# Interface substitutions in a minibinder against a HicB-like antitoxin

The target is the HicB-like antitoxin of toxin-antitoxin system domain-containing protein from Desulfovibrionaceae.

Target sequence: MAYYVAQFLPSGEREGVYTVTFPDLPGCITQGDSLEDAFRMAQEALECHLLGMHEDGDEIPEASSLKHAKELAIKEALEDGEALPDGTLYQLVPAPHLVVAPVRVNISLAPHVLALVDRLAKEEGMSRSGFLATAARHYVNQLRA

Starting binder sequence: MMREYAKNFRYVAKAFNESTDPERKERAARILEVTALAMKLYLKKYGDPEDFKIVDRVFAEAGQLPDKNLGRLLARLKRFINQ

Predicted starting complex, target first:
């Protein structure tokens, strides 16, 4: 079972209210009237978002470590020109069973192609398999255009 | 961000329409409300005033989010998904 990091932002104006976002999943947002309610809403929001991405055939991002998710959240806050509120929390939220684990496959590539893939993957901060999956998705989207 | 919010709205709207569990439908409705608010606030801060008026009017016309009105909302939001 995979877990995604959720960021819980206190309202500051309404005691006990938290807005929940997911650094790995831009656009996945919800809110709760207490921390417990916010966590429950986070589980529902994550499930809906991941299921929707799966059904659309969108690439589901791998869950970040807690450290990397915090870095993503700080970067987003800087782009918006707003500091993160005091009392901001981070929690791991379990993903639904519908998230499909990667399947191992054997493939053959010409040596120069593999070298290019590995170089470009490194430049993008991706694994070899992550780069190949992304490239395949991009090509599929071009065919459907 | 508007594209990402609009996609989330569509995903949650589908979950709302397909759910037979009243508690799950209610939670989905709450998420839709928050997502709609996020879209409006984003457009108010960063968007064209014309886009804000369109989104504000669409959500005001929906009032509540019954299955029929939700479908009409999704159709009007497709322009943001396709940006």
């Amino acid at each position: 079972m995979a877990y995604y990091v959720a960021q819980f932002l206190p309202s500051g104006e309404r005691e006990g209210v938290y807005t929940v976002t997911f650094p790995d999943l831009p656009g996945c947002i919800t809110q709760g009237d207490s921390l417990e309610d916010a966590f429950r809403m986070a589980q529902e929001a994550l499930e809906c978002h991941l299921l929707g991405m799966h059904e659309d055939g969108d690439e589901i991002p791998e869950a970040s470590s807690l450290k990397h998710a915090k870095e993503l959240a700080i970067k987003e806050a800087l782009e918006d020109g707003e500091a993160l509120p005091d009392g901001t929390l981070y929690q791991l939220v379990p993903a639904p069973h519908l998230v499909v684990a990667p399947v191992r496959v054997n493939i053959s590539l010409a040596p120069h192609v593999l070298a290019l893939v590995d170089r470009l993957a490194k430049e993008e901060g991706m694994s070899r398999s992550g780069f190949l999956a992304t490239a395949a998705r991009h090509y599929v989207n071009q065919l459907r255009a | 961000m508007m594209r990402e919010y609009a996609k989330n709205f569509r995903y949650v709207a589908k979950a709302f329409n397909e759910s037979t569990d009243p508690e799950r439908k209610e939670r989905a409705a709450r998420i839709l409300e928050v997502t709609a608010l996020a879209m409006k606030l984003y457009l108010k801060k960063y968007g064209d005033p014309e886009d804000f008026k369109i989104v504000d009017r669409v959500f005001a016309e929906a009032g509540q989010l019954p299955d029929k009105n939700l479908g009409r909302l999704l159709a009007r939001l497709k322009r943001f998904i396709n940006q």

All structures here are predicted, and every effect on binding is computed from those models rather than measured.

## Helix 1 around position 11 and the neighbouring helix 2

The first step makes Tyr11Asn in binder helix 1, where the tyrosine lies against target His49, Gly52 and Met53 and hydrogen-bonds to Asp58. The modelled interaction gets weaker. Asparagine retains only Gly52, probably because it is too small to cover this surface. The starting design remains the running best, since only improvements are carried forward.

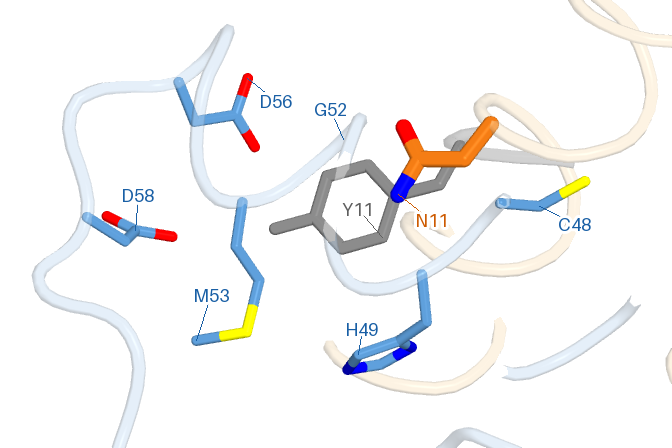
Tyr11Asn, with the old side chain in gray, the new one in orange, and target residues including His49, Gly52, Met53 and Asp58 in blue. These views use one predicted model apiece and draw its polar contacts as dashes; the text follows the consensus of the predictions, so the two can differ.

Val12Leu and Ala38Gly replace residues that only graze target Cys48 and Ile29, respectively. The pair is expected to hurt. Leucine settles against Cys48, while glycine makes no lasting contact. Glycine may destabilize helix 2, although the two effects cannot be separated.

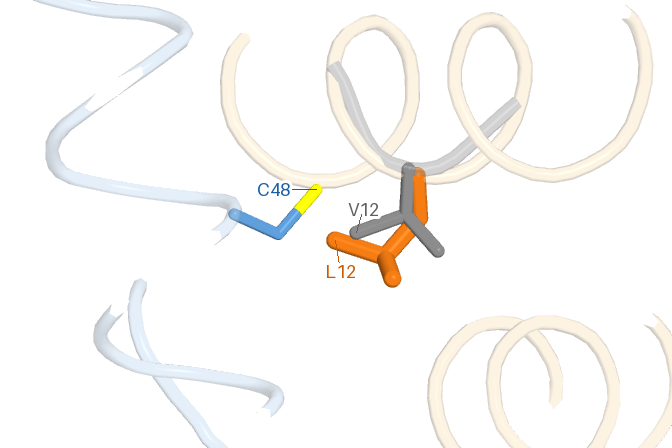
Val12Leu beside target Cys48.

Tyr11Gln removes the ring from target His49, Gly52 and Met53, while Thr35Phe enlarges a residue that just reaches target Ile29. This design is predicted to bind worse. Glutamine touches target Cys48, Leu51 and Gly52, and phenylalanine meets Ile29, but these contacts apparently do not make up for the tyrosine.

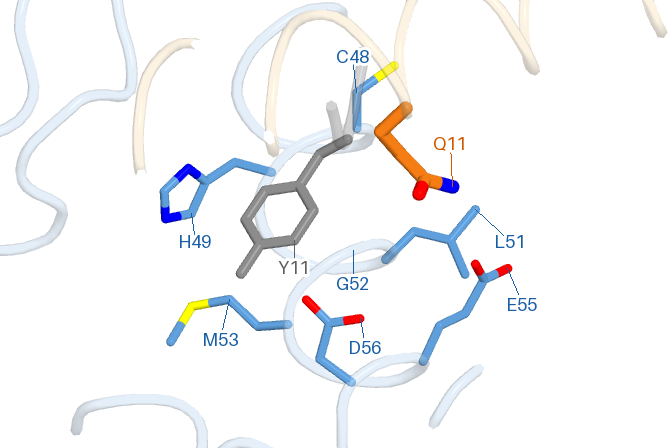
Tyr11Gln among target Cys48, His49, Leu51, Gly52 and Met53.

In helix 2, Arg27Tyr replaces an arginine that rests on target Met41 and forms a salt bridge with Glu44. Predicted binding is about the same. Tyrosine lies against target Arg40, Met41 and Glu44, so its packing may offset the lost charge pair.

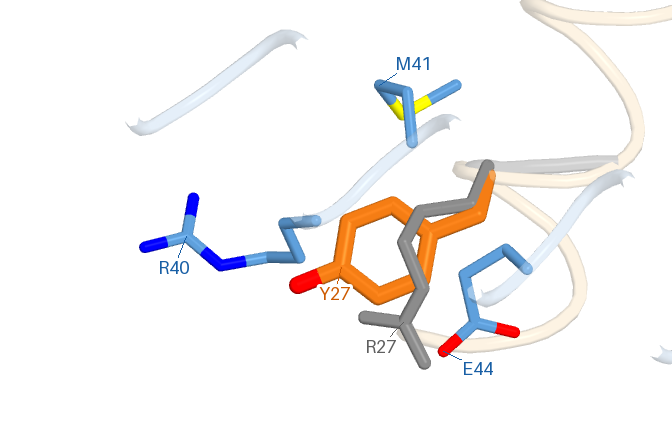
Arg27Tyr with target Arg40, Met41 and Glu44.

Val34Ala trims a side chain that spans Ile29, Thr30 and Gln31 on a target strand. The modelled interaction hardly changes. Alanine keeps only Thr30, but binder Ile31 and Thr35 pick up contacts with the strand, perhaps compensating.

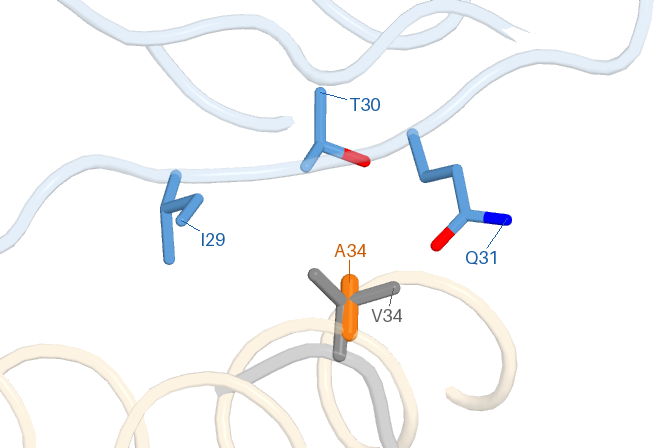
Val34Ala over target Ile29, Thr30 and Gln31.

Tyr11Lys puts a flexible, charged chain in place of the ring on target His49, Gly52 and Met53. The substitution is expected to hurt. Lysine reaches the same residues but lacks the hydrogen bond to target Asp58, and it may fit this surface less well than a flat ring does.

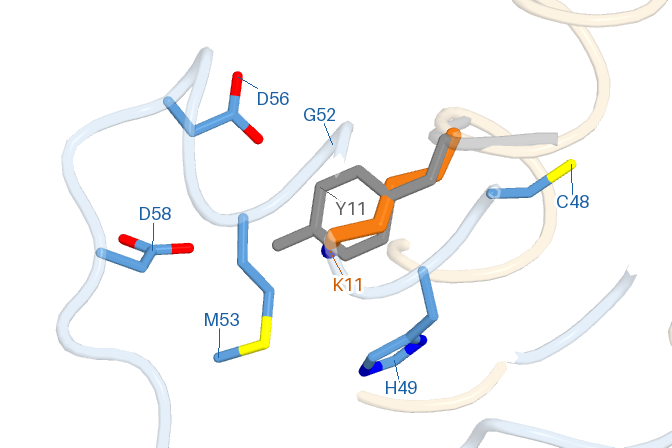
Tyr11Lys near target His49, Gly52, Met53 and Asp58.

Tyr11Thr alters the same site, together with Lys45Asn, which replaces a lysine that hydrogen-bonds to the backbone of target Asp80 and pairs with Glu82. The modelled interaction gets much weaker. Threonine touches only target Cys48 and Gly52, and asparagine finds no stable partner. Loosening two separate attachment points plausibly explains the size of the loss.

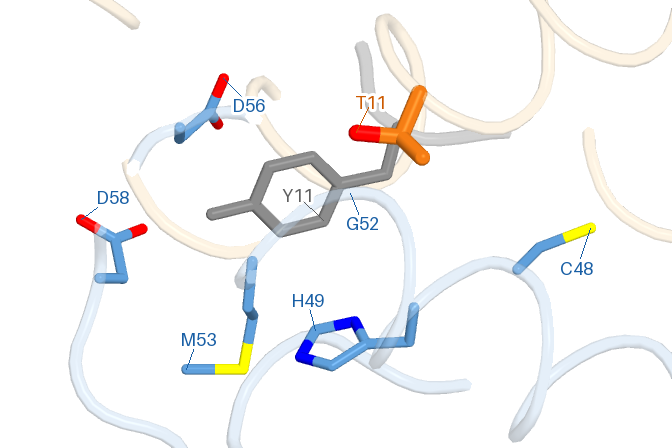
Tyr11Thr with target Cys48, His49, Gly52 and Met53.

## The target strand and the polar margins

Val34Ile adds a carbon to the side chain over target Ile29, Thr30 and Gln31. It is expected neither to help nor to hurt. Isoleucine meets the same residues, suggesting that the extra bulk finds nothing more to fill.

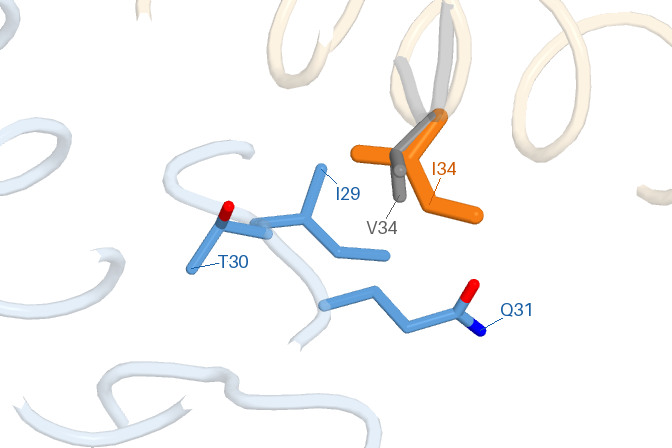
Val34Ile against target Ile29, Thr30 and Gln31.

Arg27Asn and Val34Glu change both the arginine at target Met41 and Glu44 and the valine on the strand. The design is predicted to bind about as well as the running best. Both new residues keep their predecessors' packing partners, although the salt bridge is lost and binder Arg30 now lies near the similarly charged target Arg40. Neither position seems demanding.

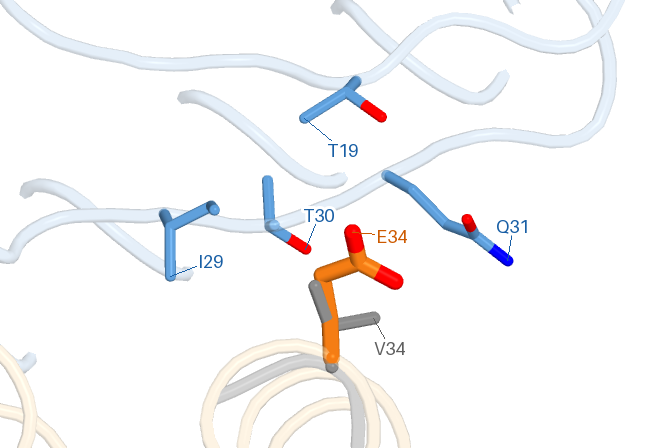
Val34Glu with target Thr19, Ile29, Thr30 and Gln31.

Arg24Glu reverses a charge that pairs with target Glu44 and Glu47. The modelled interaction holds steady. Glutamate only skims Glu44, so the original salt bridges probably contribute little, as is common for charge pairs exposed to water.

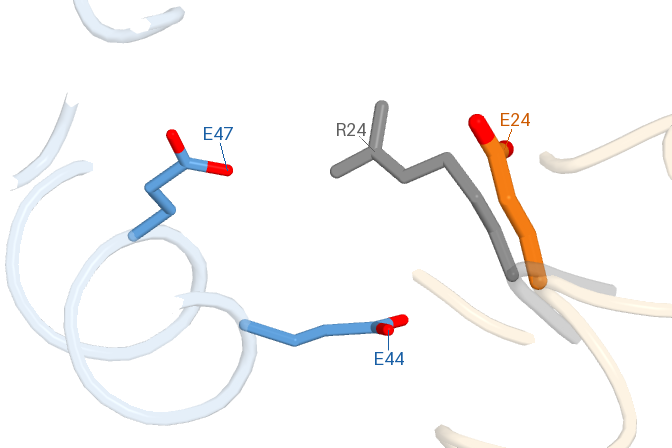
Arg24Glu near target Glu44 and Glu47.

Glu4Gln neutralizes a side chain resting on target Pro26. Predicted binding is essentially unchanged. Glutamine keeps that contact, which apparently does not depend on charge.

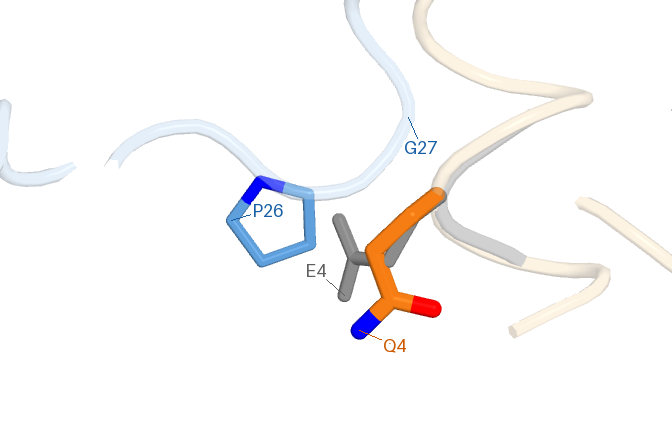
Glu4Gln beside target Pro26 and Gly27.

Tyr11Phe removes the hydroxyl from the tyrosine that covers target His49, Gly52 and Met53 and hydrogen-bonds to Asp58. The prediction is level with the running best, still the starting design. Phenylalanine loses the hydrogen bond but keeps the packing and also touches target Asp56. Set beside the asparagine and lysine results, this points to the aromatic ring as the useful feature.

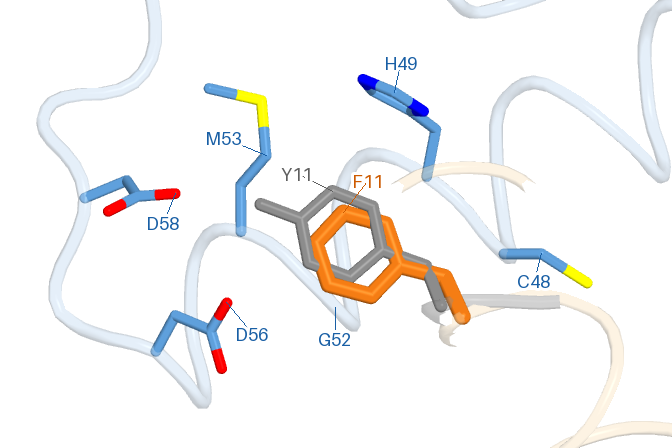
Tyr11Phe among target His49, Gly52, Met53, Asp56 and Asp58.

## Helix 3 and the contact faces of helices 1 and 2

Ala62Val changes a residue in binder helix 3 that has no consistent contact with the target. The design is predicted to bind better and becomes the running best. Valine makes no lasting target contact either, so the contacts do not explain the gain.

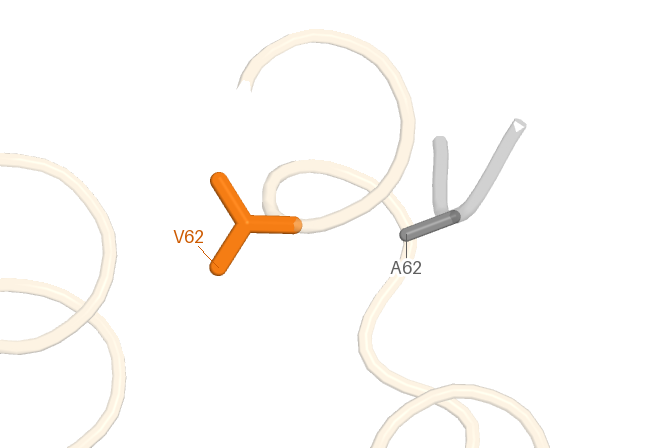
Ala62Val, with no target residue close enough to be drawn.

On this background, Ala15Val enlarges a residue touching target Cys48, and Arg30Gln replaces an arginine that pairs with target Asp37, rests on Met41 and sits near Arg40. The modelled interaction is little changed, and neither substitution is kept. The Cys48 and Met41 contacts persist. Losing the attraction to Asp37 may be balanced by losing the repulsion from Arg40.

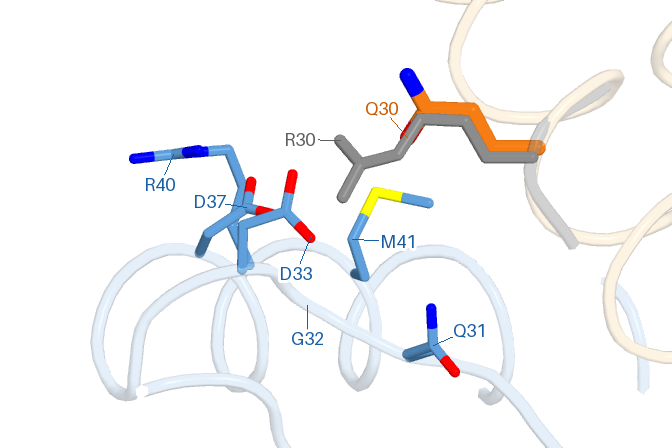
Arg30Gln near target Asp37, Arg40 and Met41.

Tyr5Leu replaces a ring on target Gly27 and Ile29, while Val34Ala again shortens the residue over the strand. Predicted binding stays about level, so both are set aside. Leucine keeps only target Gly27 and alanine only Thr30. Binder Met1 also leaves target Pro26, and binder Arg24 loses its bridge to target Glu44, suggesting that these contacts are dispensable.

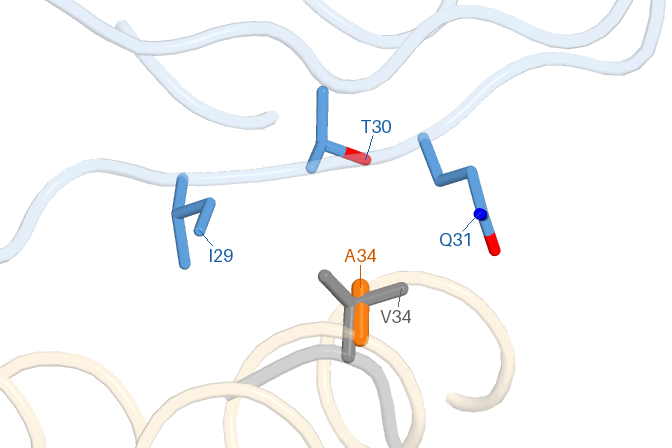
Val34Ala beside target Ile29, Thr30 and Gln31.

## The site between target Gly27 and His49

Asn8Phe and Ala15Arg come together in the next step. The asparagine contacts target Gly27 and His49, hydrogen-bonding to the Gly27 backbone and to His49, and the alanine touches target Cys48. The modelled interaction gets stronger, and both substitutions join Ala62Val in the running best.

Phenylalanine gives up the hydrogen bonds but nestles among target Gly27, Cys28, Ile29, Ala45 and His49. Arginine runs along target Cys48 and Leu51 and forms a salt bridge with Glu55. Nearby, binder Val12 gains contact with target Cys48, and binder Tyr11 switches its hydrogen bond from target Asp58 to Asp56. Broader nonpolar packing and the new charge pair may both contribute, but their shares are unresolved.

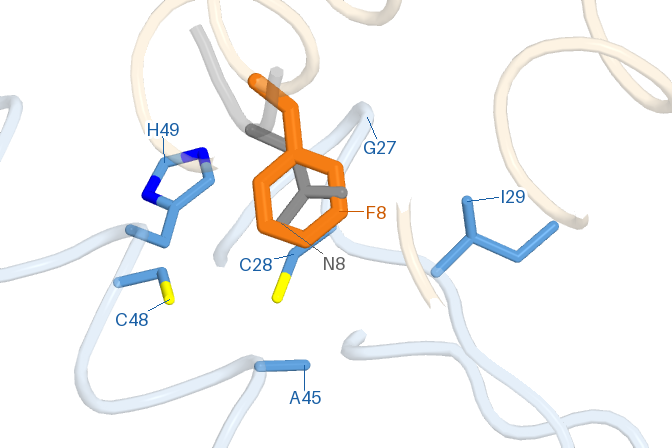
Asn8Phe among target Gly27, Cys28, Ile29, Ala45 and His49.

Tyr5Ser and Phe8Lys remove two rings, the first on target Gly27 and Ile29 and the second reaching from that segment to Ala45 and His49. The pair is expected to hurt greatly. Serine scarcely reaches Gly27, while lysine loses Ala45 and hydrogen-bonds to the Ile29 backbone. Burying a charge here is probably costly, although the serine may add to the loss.

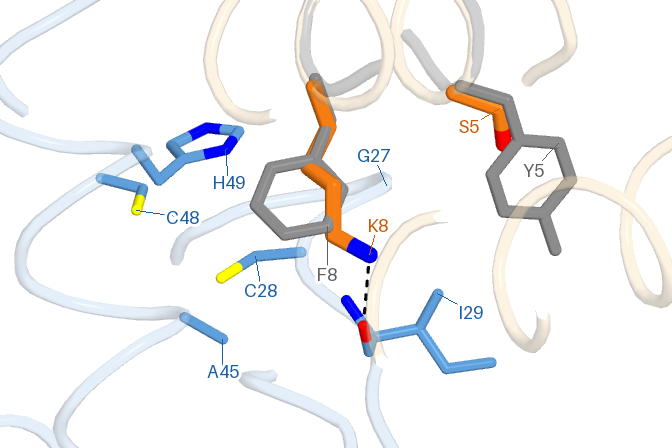
Phe8Lys and Tyr5Ser with target Gly27, Cys28, Ile29, Ala45 and His49.

Phe8Tyr alone adds a hydroxyl to the ring lodged among target Gly27, Cys28, Ile29, Ala45 and His49. This design is predicted to bind far worse. Tyrosine hydrogen-bonds to the Ile29 backbone but loses Ala45, and binder Tyr5 loses target Ile29. New bonds from binder Lys7 and Arg10 to the backbone of target Gly125 and Glu124, respectively, do not rescue it. The site seems to accommodate a longer, polar-tipped ring poorly.

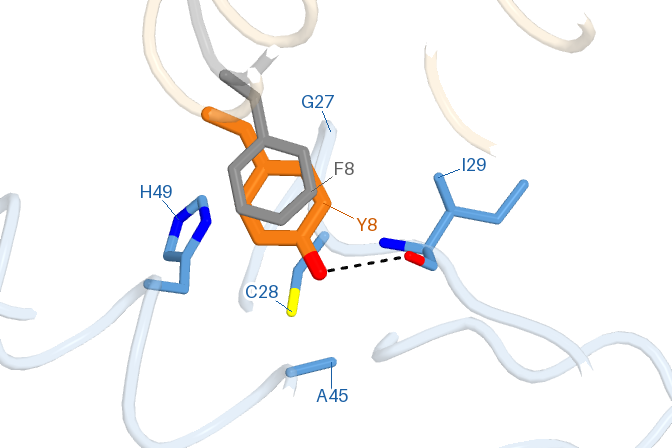
Phe8Tyr beside target Gly27, Cys28, Ile29, Ala45 and His49.

Phe8Tyr is then combined with Arg30Gln, changing the same ring along with the arginine at target Asp37 and Met41. Again the modelled interaction gets much weaker. Glutamine loses the salt bridge and only brushes Met41. Tyrosine keeps target Ala45 this time, so losing that contact cannot be the whole explanation. Both tyrosine variants share the bond to the target Ile29 backbone and the loss of binder Tyr5 packing on Ile29, suggesting that accommodating the hydroxyl costs more than its hydrogen bond returns.

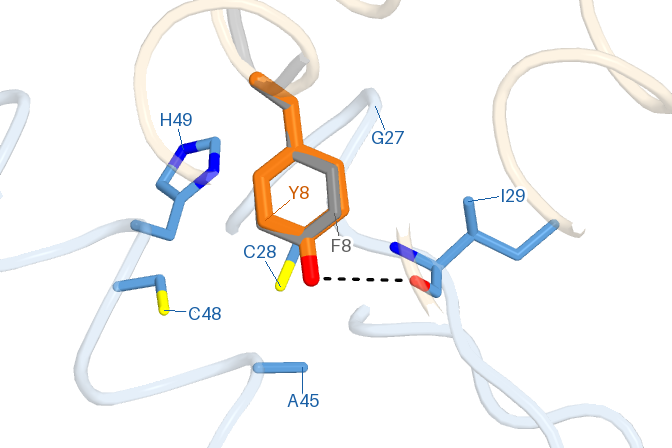
Phe8Tyr with target Gly27, Cys28, Ile29, Ala45, Cys48 and His49.

## The interface as a whole

The best design carries Asn8Phe, Ala15Arg and Ala62Val. It is predicted to bind far better than the starting design, and its interface is modelled with confidence.

Final binder sequence: MMREYAKFFRYVAKRFNESTDPERKERAARILEVTALAMKLYLKKYGDPEDFKIVDRVFAEVGQLPDKNLGRLLARLKRFINQ

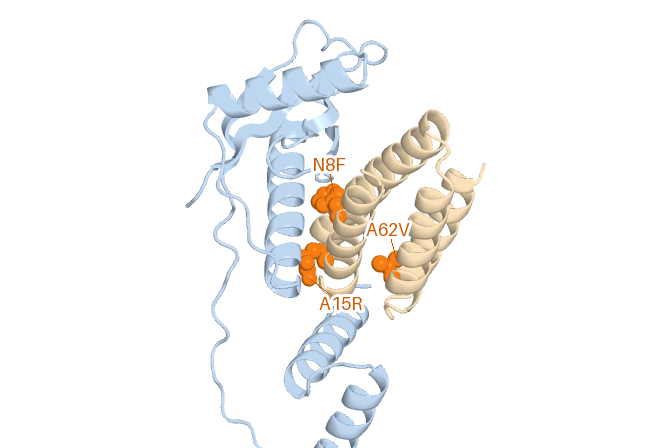
The final complex, with the target in pale blue, the binder in pale orange and the side chains that differ from the start as orange spheres.

The predictions favor two aromatic anchors on binder helix 1. Position 8 does best with phenylalanine between target Ile29, Ala45 and His49, and position 11 with tyrosine or phenylalanine across target His49, Gly52 and Met53. They also favor valine at position 62, for reasons the contacts do not reveal, and arginine at position 15 facing target Glu55, although its effect is not separated from that of Phe8.

Binder positions 4, 24, 27 and 34 tolerate the substitutions tried, as do Leu5 and Gln30 in the combinations that leave Phe8 unchanged or precede it. The models argue against tyrosine or lysine at position 8 and against nonaromatic polar residues at position 11. Glycine at position 38 and removal of Lys45 also warrant caution, although each appears only alongside another substitution. Overall, well-fitted rings are expected to matter more to this target than extra hydrogen bonds.